Review of an antibody Fv designed against a blue copper domain protein

The starting design was an antibody Fv modelled across strands and loops of a blue (type 1) copper domain-containing protein from Pseudomonadota. All structures, and every verdict on binding, were computed rather than measured.

Target: MSRQDSRKGRAPVLALLLALAPMASTAWAAEHEVQILKYTFTPGELTIKPGDTVTWLNVEKRVSHSVLFIATGEESERFFPGEQWSRTFDQAGRFDYRCGPHPEMKGAVIVAP

Starting design: VH: QVQLQESGPGLVKPSETLSLTCTVSGFPLRSITWHWVRQAPGKGLEWLGVIWLKMATVYNTPFTSRLTISVDTSKNQFSLKLSSVTAADTAVYYCARQDQGALHHWGQGTLVTVSS VL: EIVLTQSPDFQSVTPKEKVTITCRASQSVDDFLHWYQQKPDQSPKLLIKHANKLESGIPSRFSGSGSGTDFTLTINSLEAEDAATYYCQQIEGFTATFGQGTKLEIK

Predicted structure:
Amino acid sequence: MSRQDSRKGRAPVLALLLALAPMASTAWAAEHEVQILKYTFTPGELTIKPGDTVTWLNVEKRVSHSVLFIATGEESERFFPGEQWSRTFDQAGRFDYRCGPHPEMKGAVIVAP
Amino acid sequence: QVQLQESGPGLVKPSETLSLTCTVSGFPLRSITWHWVRQAPGKGLEWLGVIWLKMATVYNTPFTSRLTISVDTSKNQFSLKLSSVTAADTAVYYCARQDQGALHHWGQGTLVTVSS
Amino acid sequence: EIVLTQSPDFQSVTPKEKVTITCRASQSVDDFLHWYQQKPDQSPKLLIKHANKLESGIPSRFSGSGSGTDFTLTINSLEAEDAATYYCQQIEGFTATFGQGTKLEIK
């Protein structure tokens, strides 16, 4: 004689909360762009989320640039017109930077929780 | 170490499309500026175009109507398509990576012959 | 469009001699001028970037000079393995051009 107790594991109410969490938490990391033209980073301030990647694109005609993070002293390689440099930001915070050779060229990446 | 290798058919019929792929190994894609260059037998180097982060391409002016350069980041590959080929498109085709403003890394080249 | 004109097109040279190859740009390219060596049946190899920066692993007998429109590649004390075709090249913004090449052969 079969019992229906083995089929009563279908309590739907508790399962609905689990089905929504993966969609919200599995968003793909975004990519962002900063253009460098006429000795200027555009946008000058960029707000992103942890795990996002920022790509700096050198769209100058004849000058190379770099990205030097002021707090750490970390500096990218020099990149020339038509070249780029990327960094992924895993930690929340404010990351002020400048061009190494051109100290007047400043920007910031803000990583929001 | 970075290595580039061109692949594709060595023989293409006139009026058809020449299609080549450059496969990159030993280097992540984050600094990707790729050029295609060709060299007809006994002739000099001819720049064809560049692709930049797969979103921007620039072609040498005579090729703007026939040339497409594209990227497949999942395969670490860049491709060249040249439509409506003639015997004048017979050449060794090179892919090259720009680094520090110059073409630092080159593939070994692949000969494509356009003939009936 | 920027045109690069090399001189000479061809030169027969003797080992140990000094060799000079010129490249003239139709308009200023500042120092964005590069030199490549290509041996028969081989890919081009970068020798000098930005007019005068010797690439790592290239013998010191190679040097470059110039800026603007007039550039020179010099080989001091030529070696037999230097028999090759030499190209100048510029990249301005997003376009590139090559010179027509200079072929060096050993006597």

HC and LC mark the binder's heavy and light chains, each numbered sequentially. HC Trp52 lay against target Leu57, Asn58, Val59 and Gly82, while HC Gln98, Gln100 and Gly101 hydrogen-bonded to target Glu83. Acidic LC Asp30 and Glu92 faced a basic patch formed by target Lys61 and Arg62. Each mutant was made from, and compared with, the best design so far, called the template.

With HC Gln98 to Leu and HC Gly101 to Tyr, the predicted interaction was weakened. Gln98 had hydrogen-bonded to target Pro81 and Glu83, and the Gly101 backbone to Glu83. The mutant had no reliable pose, but a leucine side chain cannot make such bonds, and tyrosine may have crowded the loop.

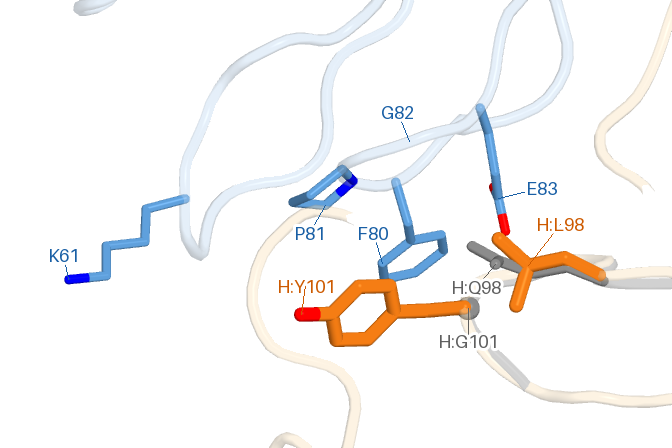
HC Gln98 to Leu and Gly101 to Tyr, overlaid on the template's pose near target Pro81 and Glu83, with old side chains gray, new ones orange and target residues blue. Throughout, dashed lines are the polar contacts of just the one model drawn; some don't hold up in repeat predictions, and the text doesn't count them.

LC Phe32 to Arg with LC Gly93 to Leu probably left the binder holding less tightly, as modelled. Phe32 had rested against target Arg62 and Pro81, and Gly93 had bonded backbone to backbone with target Lys61. The mutant could not be placed with confidence; an arginine beside the basic patch may have been repelled.

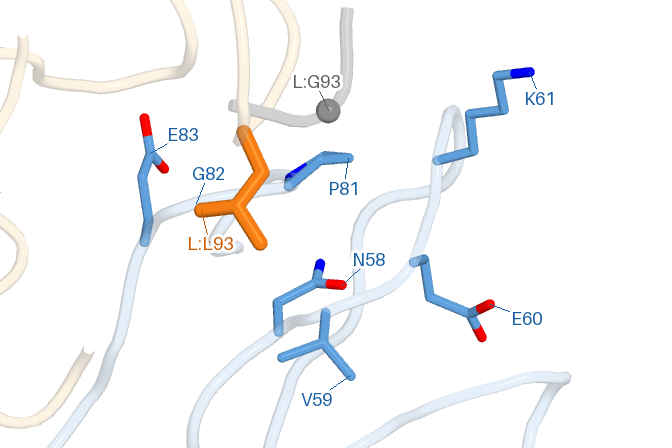
LC Gly93 to Leu, overlaid on the template's pose near target Glu60 and Lys61.

Next came HC Ile32 to Leu with HC Asp99 to Arg, and predicted affinity was roughly maintained. Position 32 still only grazed target Gln84. Arg99 turned a like-charge encounter with target Glu77 into a salt bridge, but HC Gln100 lost its bond to target Arg78, perhaps cancelling the gain. Neither change was kept.

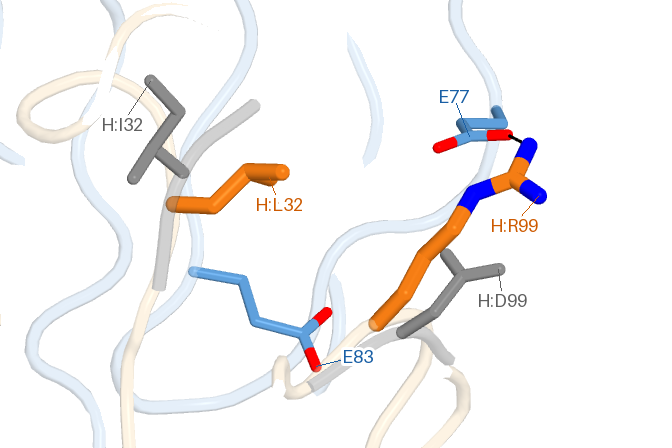
HC Ile32 to Leu and Asp99 to Arg, with target Glu77 and Glu83.

With HC Thr33 to Val and LC Gly93 to Asp, computed affinity seemed about the same, so the template stayed. Val33 traded a hydrogen bond to target Gly82 for packing against Gly82 and Glu83. Asp93 kept the backbone bond to target Lys61 and added packing there. HC Gln98 and Gln100 lost their bonds to the target backbone, possibly offsetting this.

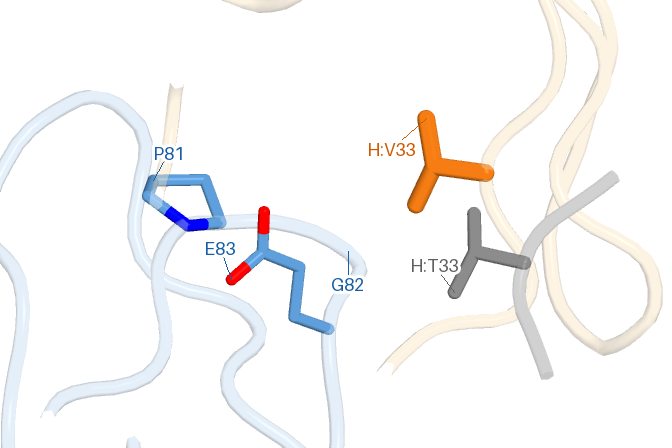
HC Thr33 to Val, beside target Pro81, Gly82 and Glu83.

For HC Gln100 to Phe with LC Glu92 to Tyr, predicted affinity was lower. Gln100 had bonded to the backbone of target Arg78, and Glu92 had formed salt bridges with target Lys61 and Arg62. No dependable pose emerged, though exchanging these polar groups for aromatic rings was a plausible cause.

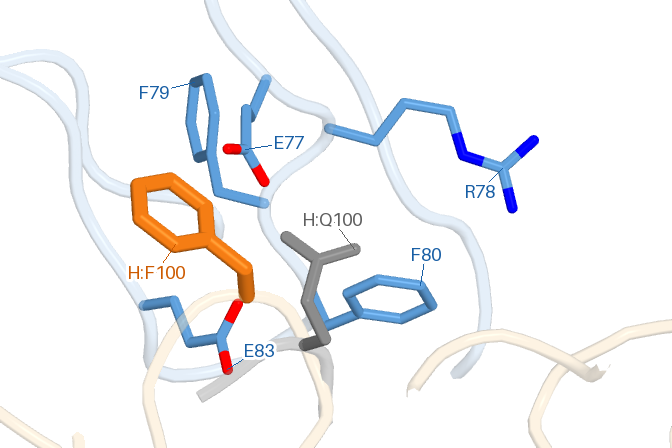
HC Gln100 to Phe, beside target Arg78, Phe80 and Glu83.

HC Gly101 to Pro with LC Phe94 to Tyr was predicted to be highly detrimental. Phe94 had touched target Val59 and Gly82, and the new contacts were uncertain. Proline lacks the backbone amide hydrogen that Gly101 presumably offered target Glu83, which may explain the loss.

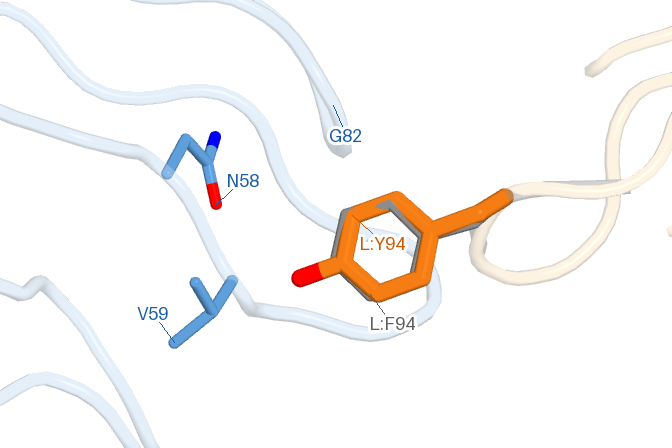
LC Phe94 to Tyr, overlaid on the template's pose near target Asn58, Val59 and Gly82.

In the mutant with HC Leu53 to Asn and HC Gly101 to Val, the modelled interaction was weakened. Leu53 had leaned on target Gln84. Again a mutant lacking Gly101 found no convincing pose, suggesting little room beside target Glu83, although Asn53 may have contributed.

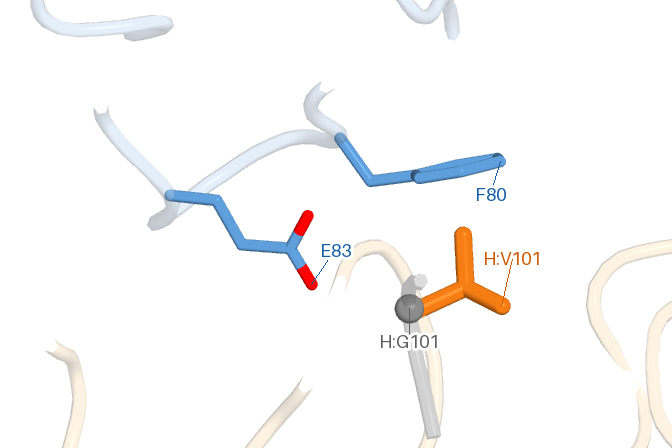
HC Gly101 to Val, overlaid on the template's pose near target Phe80 and Glu83.

LC Phe32 to Leu with LC Glu92 to Asp was expected to leave the binder holding far more tightly, and both changes entered the template. Leu32 still met target Arg62 but no longer Pro81. Asp92 kept the salt bridges to target Lys61 and Arg62 without glutamate's packing. Smaller side chains may have fitted the patch better, but the contacts alone did not explain so large a gain.

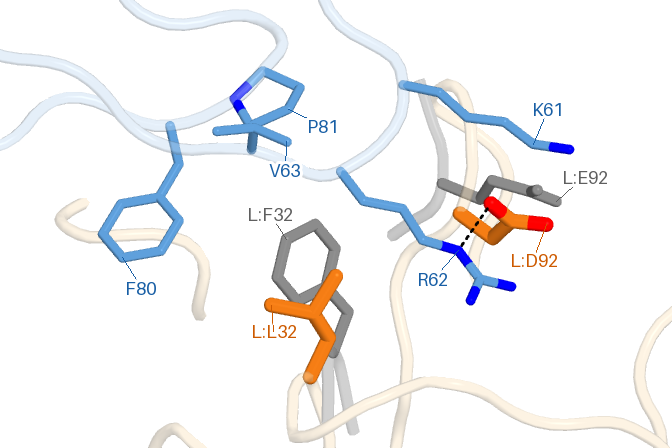
LC Phe32 to Leu and Glu92 to Asp, with target Lys61, Arg62 and Pro81.

HC Thr33 to Leu was then paired with HC Gly101 to Tyr, and predicted affinity worsened sharply. The old residues had hydrogen-bonded to target Gly82 and Glu83, respectively. With no trustworthy pose, crowding against this stretch remained only a likely explanation.

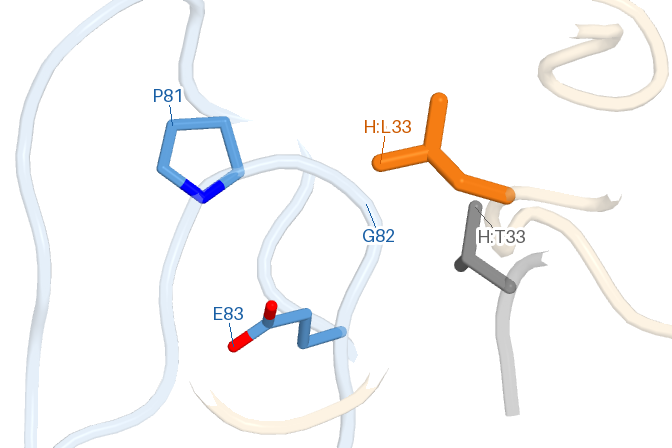
HC Thr33 to Leu, beside target Pro81, Gly82 and Glu83.

With HC Asp99 to Asn and LC Asp92 to Asn, computed affinity appeared far lower. Position 99 hardly reached target Glu83 either way. Asn92, similar in size to aspartate but neutral, lost the salt bridges to target Lys61 and Arg62, suggesting that charge mattered here. HC Gln100 also lost its bond to target Arg78.

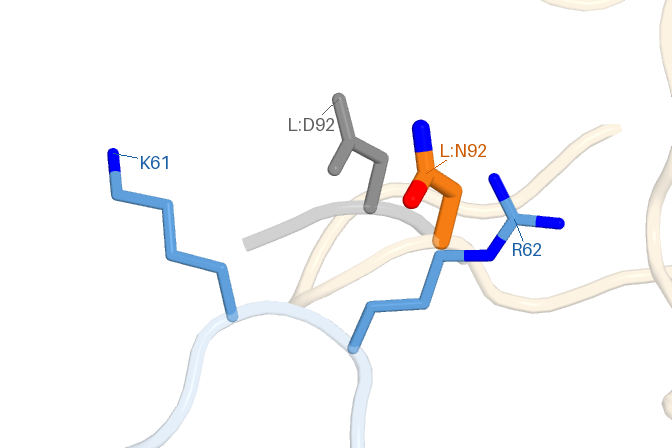
LC Asp92 to Asn, beside target Lys61 and Arg62.

For HC Met55 to Leu with LC Gly93 to Asp, predicted affinity was higher, and both were carried forward. Position 55 moved its hydrophobic contact from target Val59 to Leu57. Asp93 retained the backbone bond to target Lys61 and lay against that residue. The pose shifted, and LC Asp92 lost its bridge to Lys61. Asp93 had earlier been part of a neutral pair, and neither change could be credited alone.

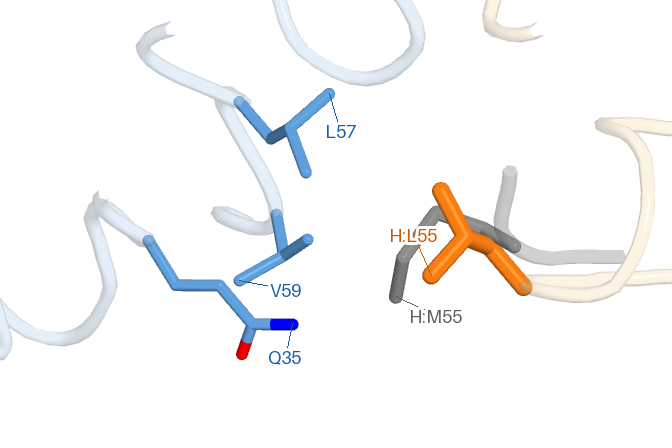
HC Met55 to Leu, with target Gln35, Leu57 and Val59.

Applied to this template, HC Ser31 to Asn with HC Leu103 to Phe was predicted to be about neutral and was not kept. Although the pose moved, position 31 only brushed target Gln84 before and after, and neither residue at 103 made lasting contact.

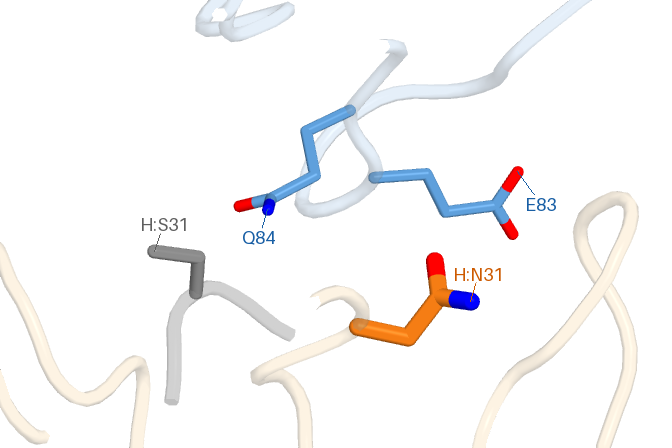
HC Ser31 to Asn near target Glu83 and Gln84, with the template overlaid on the mutant's pose.

With HC Ser31 to Asn and LC Phe94 to Tyr, the modelled interaction was essentially preserved, and the template stood. Asn31 remained marginal. In a shifted pose, Tyr94 kept contact with target Pro81 and hydrogen-bonded to the backbone of target Glu60. Both it and HC Thr33 lost packing against target Gly82, perhaps an even trade.

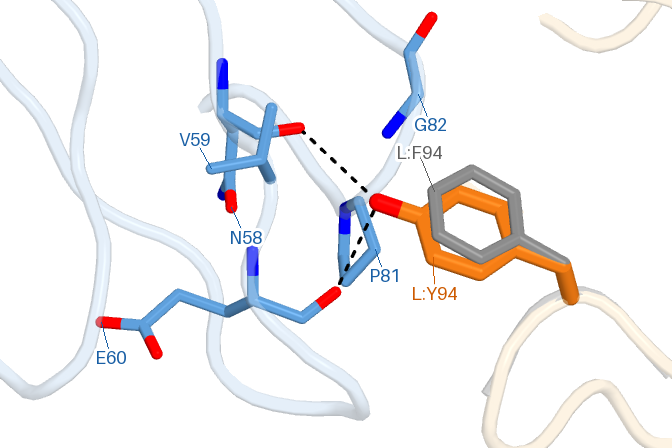
LC Phe94 to Tyr, with target Glu60, Pro81 and Gly82.

HC Thr33 to Ala with HC Gln100 to Ile was predicted to leave binding far looser. Ala33 still bonded to target Gly82 through its backbone. Ile100 kept the backbone bond to target Glu83 and touched Phe80, but lost the bond to target Arg78. That loss may have mattered, and the altered pose's new salt bridge between HC Lys54 and target Glu33 did not rescue the mutant.

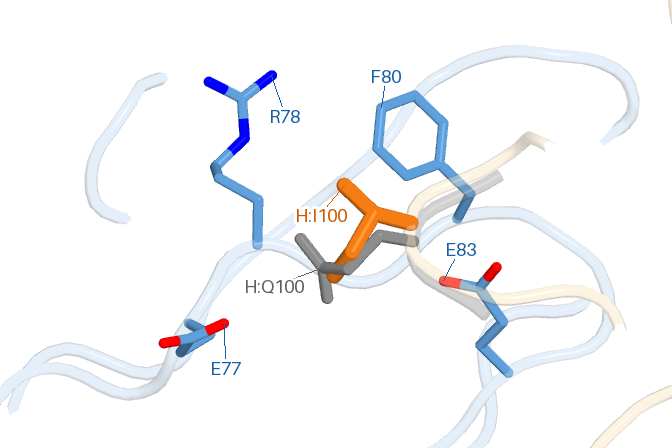
HC Gln100 to Ile, with target Arg78, Phe80 and Glu83.

HC Ser31 to Asn was also tried with LC Asp92 to Gln, and computed affinity worsened. Asn31 gained a backbone bond to target Gln84, while Gln92 replaced the salt bridge to target Arg62 with a hydrogen bond. The binder shifted, and LC Ser28 and Leu32 lost their hold on Arg62. A neutral amide again seemed a poor substitute for the acid.

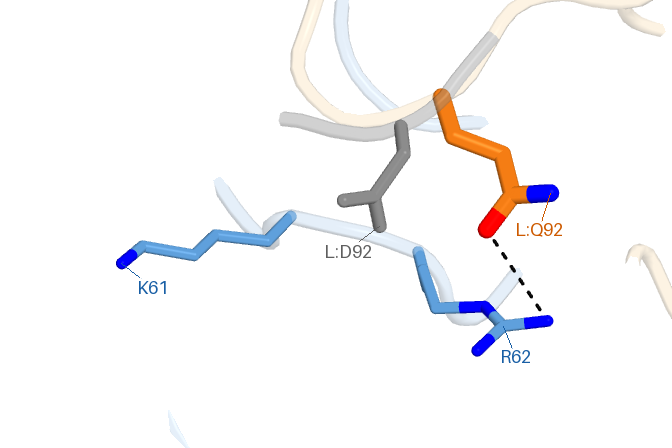
LC Asp92 to Gln, beside target Lys61 and Arg62.

With HC Asp99 to Lys and LC Leu32 to Trp, predicted affinity seemed lower. Position 99 stayed peripheral. Trp32 extended its contacts from target Arg62 to Val63, Ser64, Phe80 and Pro81. However, the pose moved, LC Asp30 lost its salt bridge to Arg62, and a backbone bond to that arginine passed from LC Ser28 to Val29. Broader packing apparently did not repay the disruption.

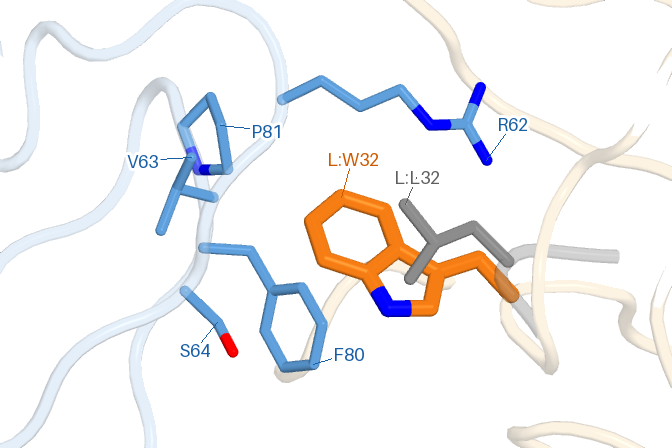
LC Leu32 to Trp, with target Arg62, Val63, Ser64, Phe80 and Pro81.

For HC Ser31 to Asn with HC Ile32 to Tyr, predicted affinity was higher, and both were kept. Asn31 scarcely reached target Gln84, and Tyr32 lost isoleucine's faint contacts with target Gly82 and Gln84. The benefit was probably indirect: in a shifted pose, HC Lys54 formed a salt bridge with target Glu33 and lay against Leu57, while HC Leu55 met target Val59. Earlier pairs containing Asn31 had not helped, pointing to Tyr32 or the combination.

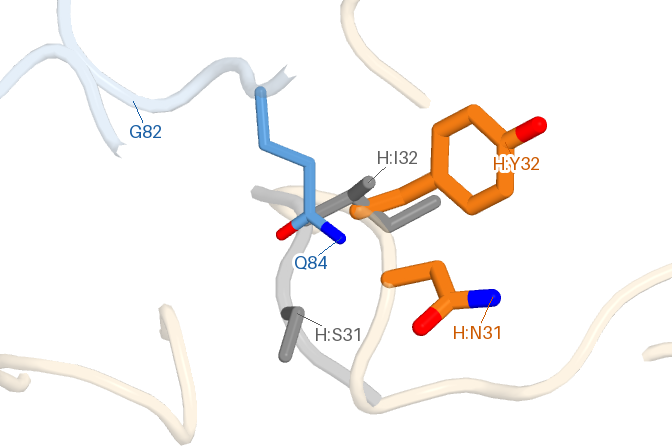
HC Ser31 to Asn and Ile32 to Tyr, with target Gly82 and Gln84.

That mutant was the best overall, with a confidently modelled interface and far better predicted binding than the start. It carried HC Asn31, Tyr32 and Leu55, and LC Leu32, Asp92 and Asp93.

Final design: VH: QVQLQESGPGLVKPSETLSLTCTVSGFPLRNYTWHWVRQAPGKGLEWLGVIWLKLATVYNTPFTSRLTISVDTSKNQFSLKLSSVTAADTAVYYCARQDQGALHHWGQGTLVTVSS VL: EIVLTQSPDFQSVTPKEKVTITCRASQSVDDLLHWYQQKPDQSPKLLIKHANKLESGIPSRFSGSGSGTDFTLTINSLEAEDAATYYCQQIDDFTATFGQGTKLEIK

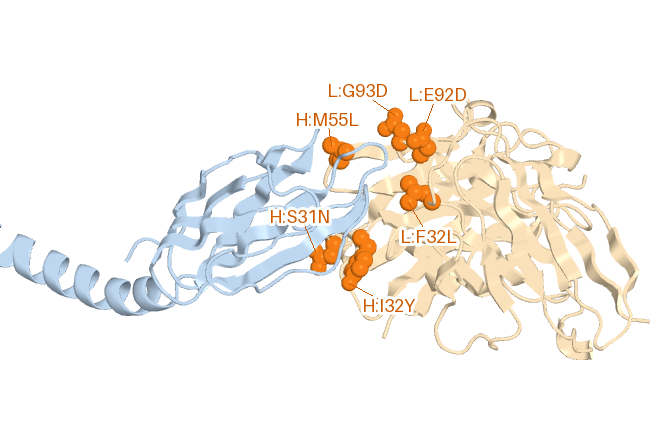
The whole final complex, with the target pale blue, the binder pale orange and side chains that differ from the start as orange spheres.

The predictions favored acidic side chains around target Lys61 and Arg62: LC Asp30 and Asp92 for salt bridges to the arginine, a modest hydrophobic LC Leu32 beside it, and LC Asp93 against the lysine. Along target Arg78 to Glu83, they favored hydrogen bonds from HC Thr33, Gln98 and Gln100 and from the backbone of HC Gly101. Target Leu57 and Val59 were covered by hydrophobic HC Trp52 and Leu55, with HC Lys54 reaching target Glu33, and an aromatic ring at LC 94 suited target Pro81.

Because changes came in pairs, blame for single residues remained an inference. Still, the predictions disfavored every mutant that replaced HC Gly101, made HC Gln98 or Gln100 hydrophobic, removed the charge at LC 92, or put arginine or tryptophan at LC 32.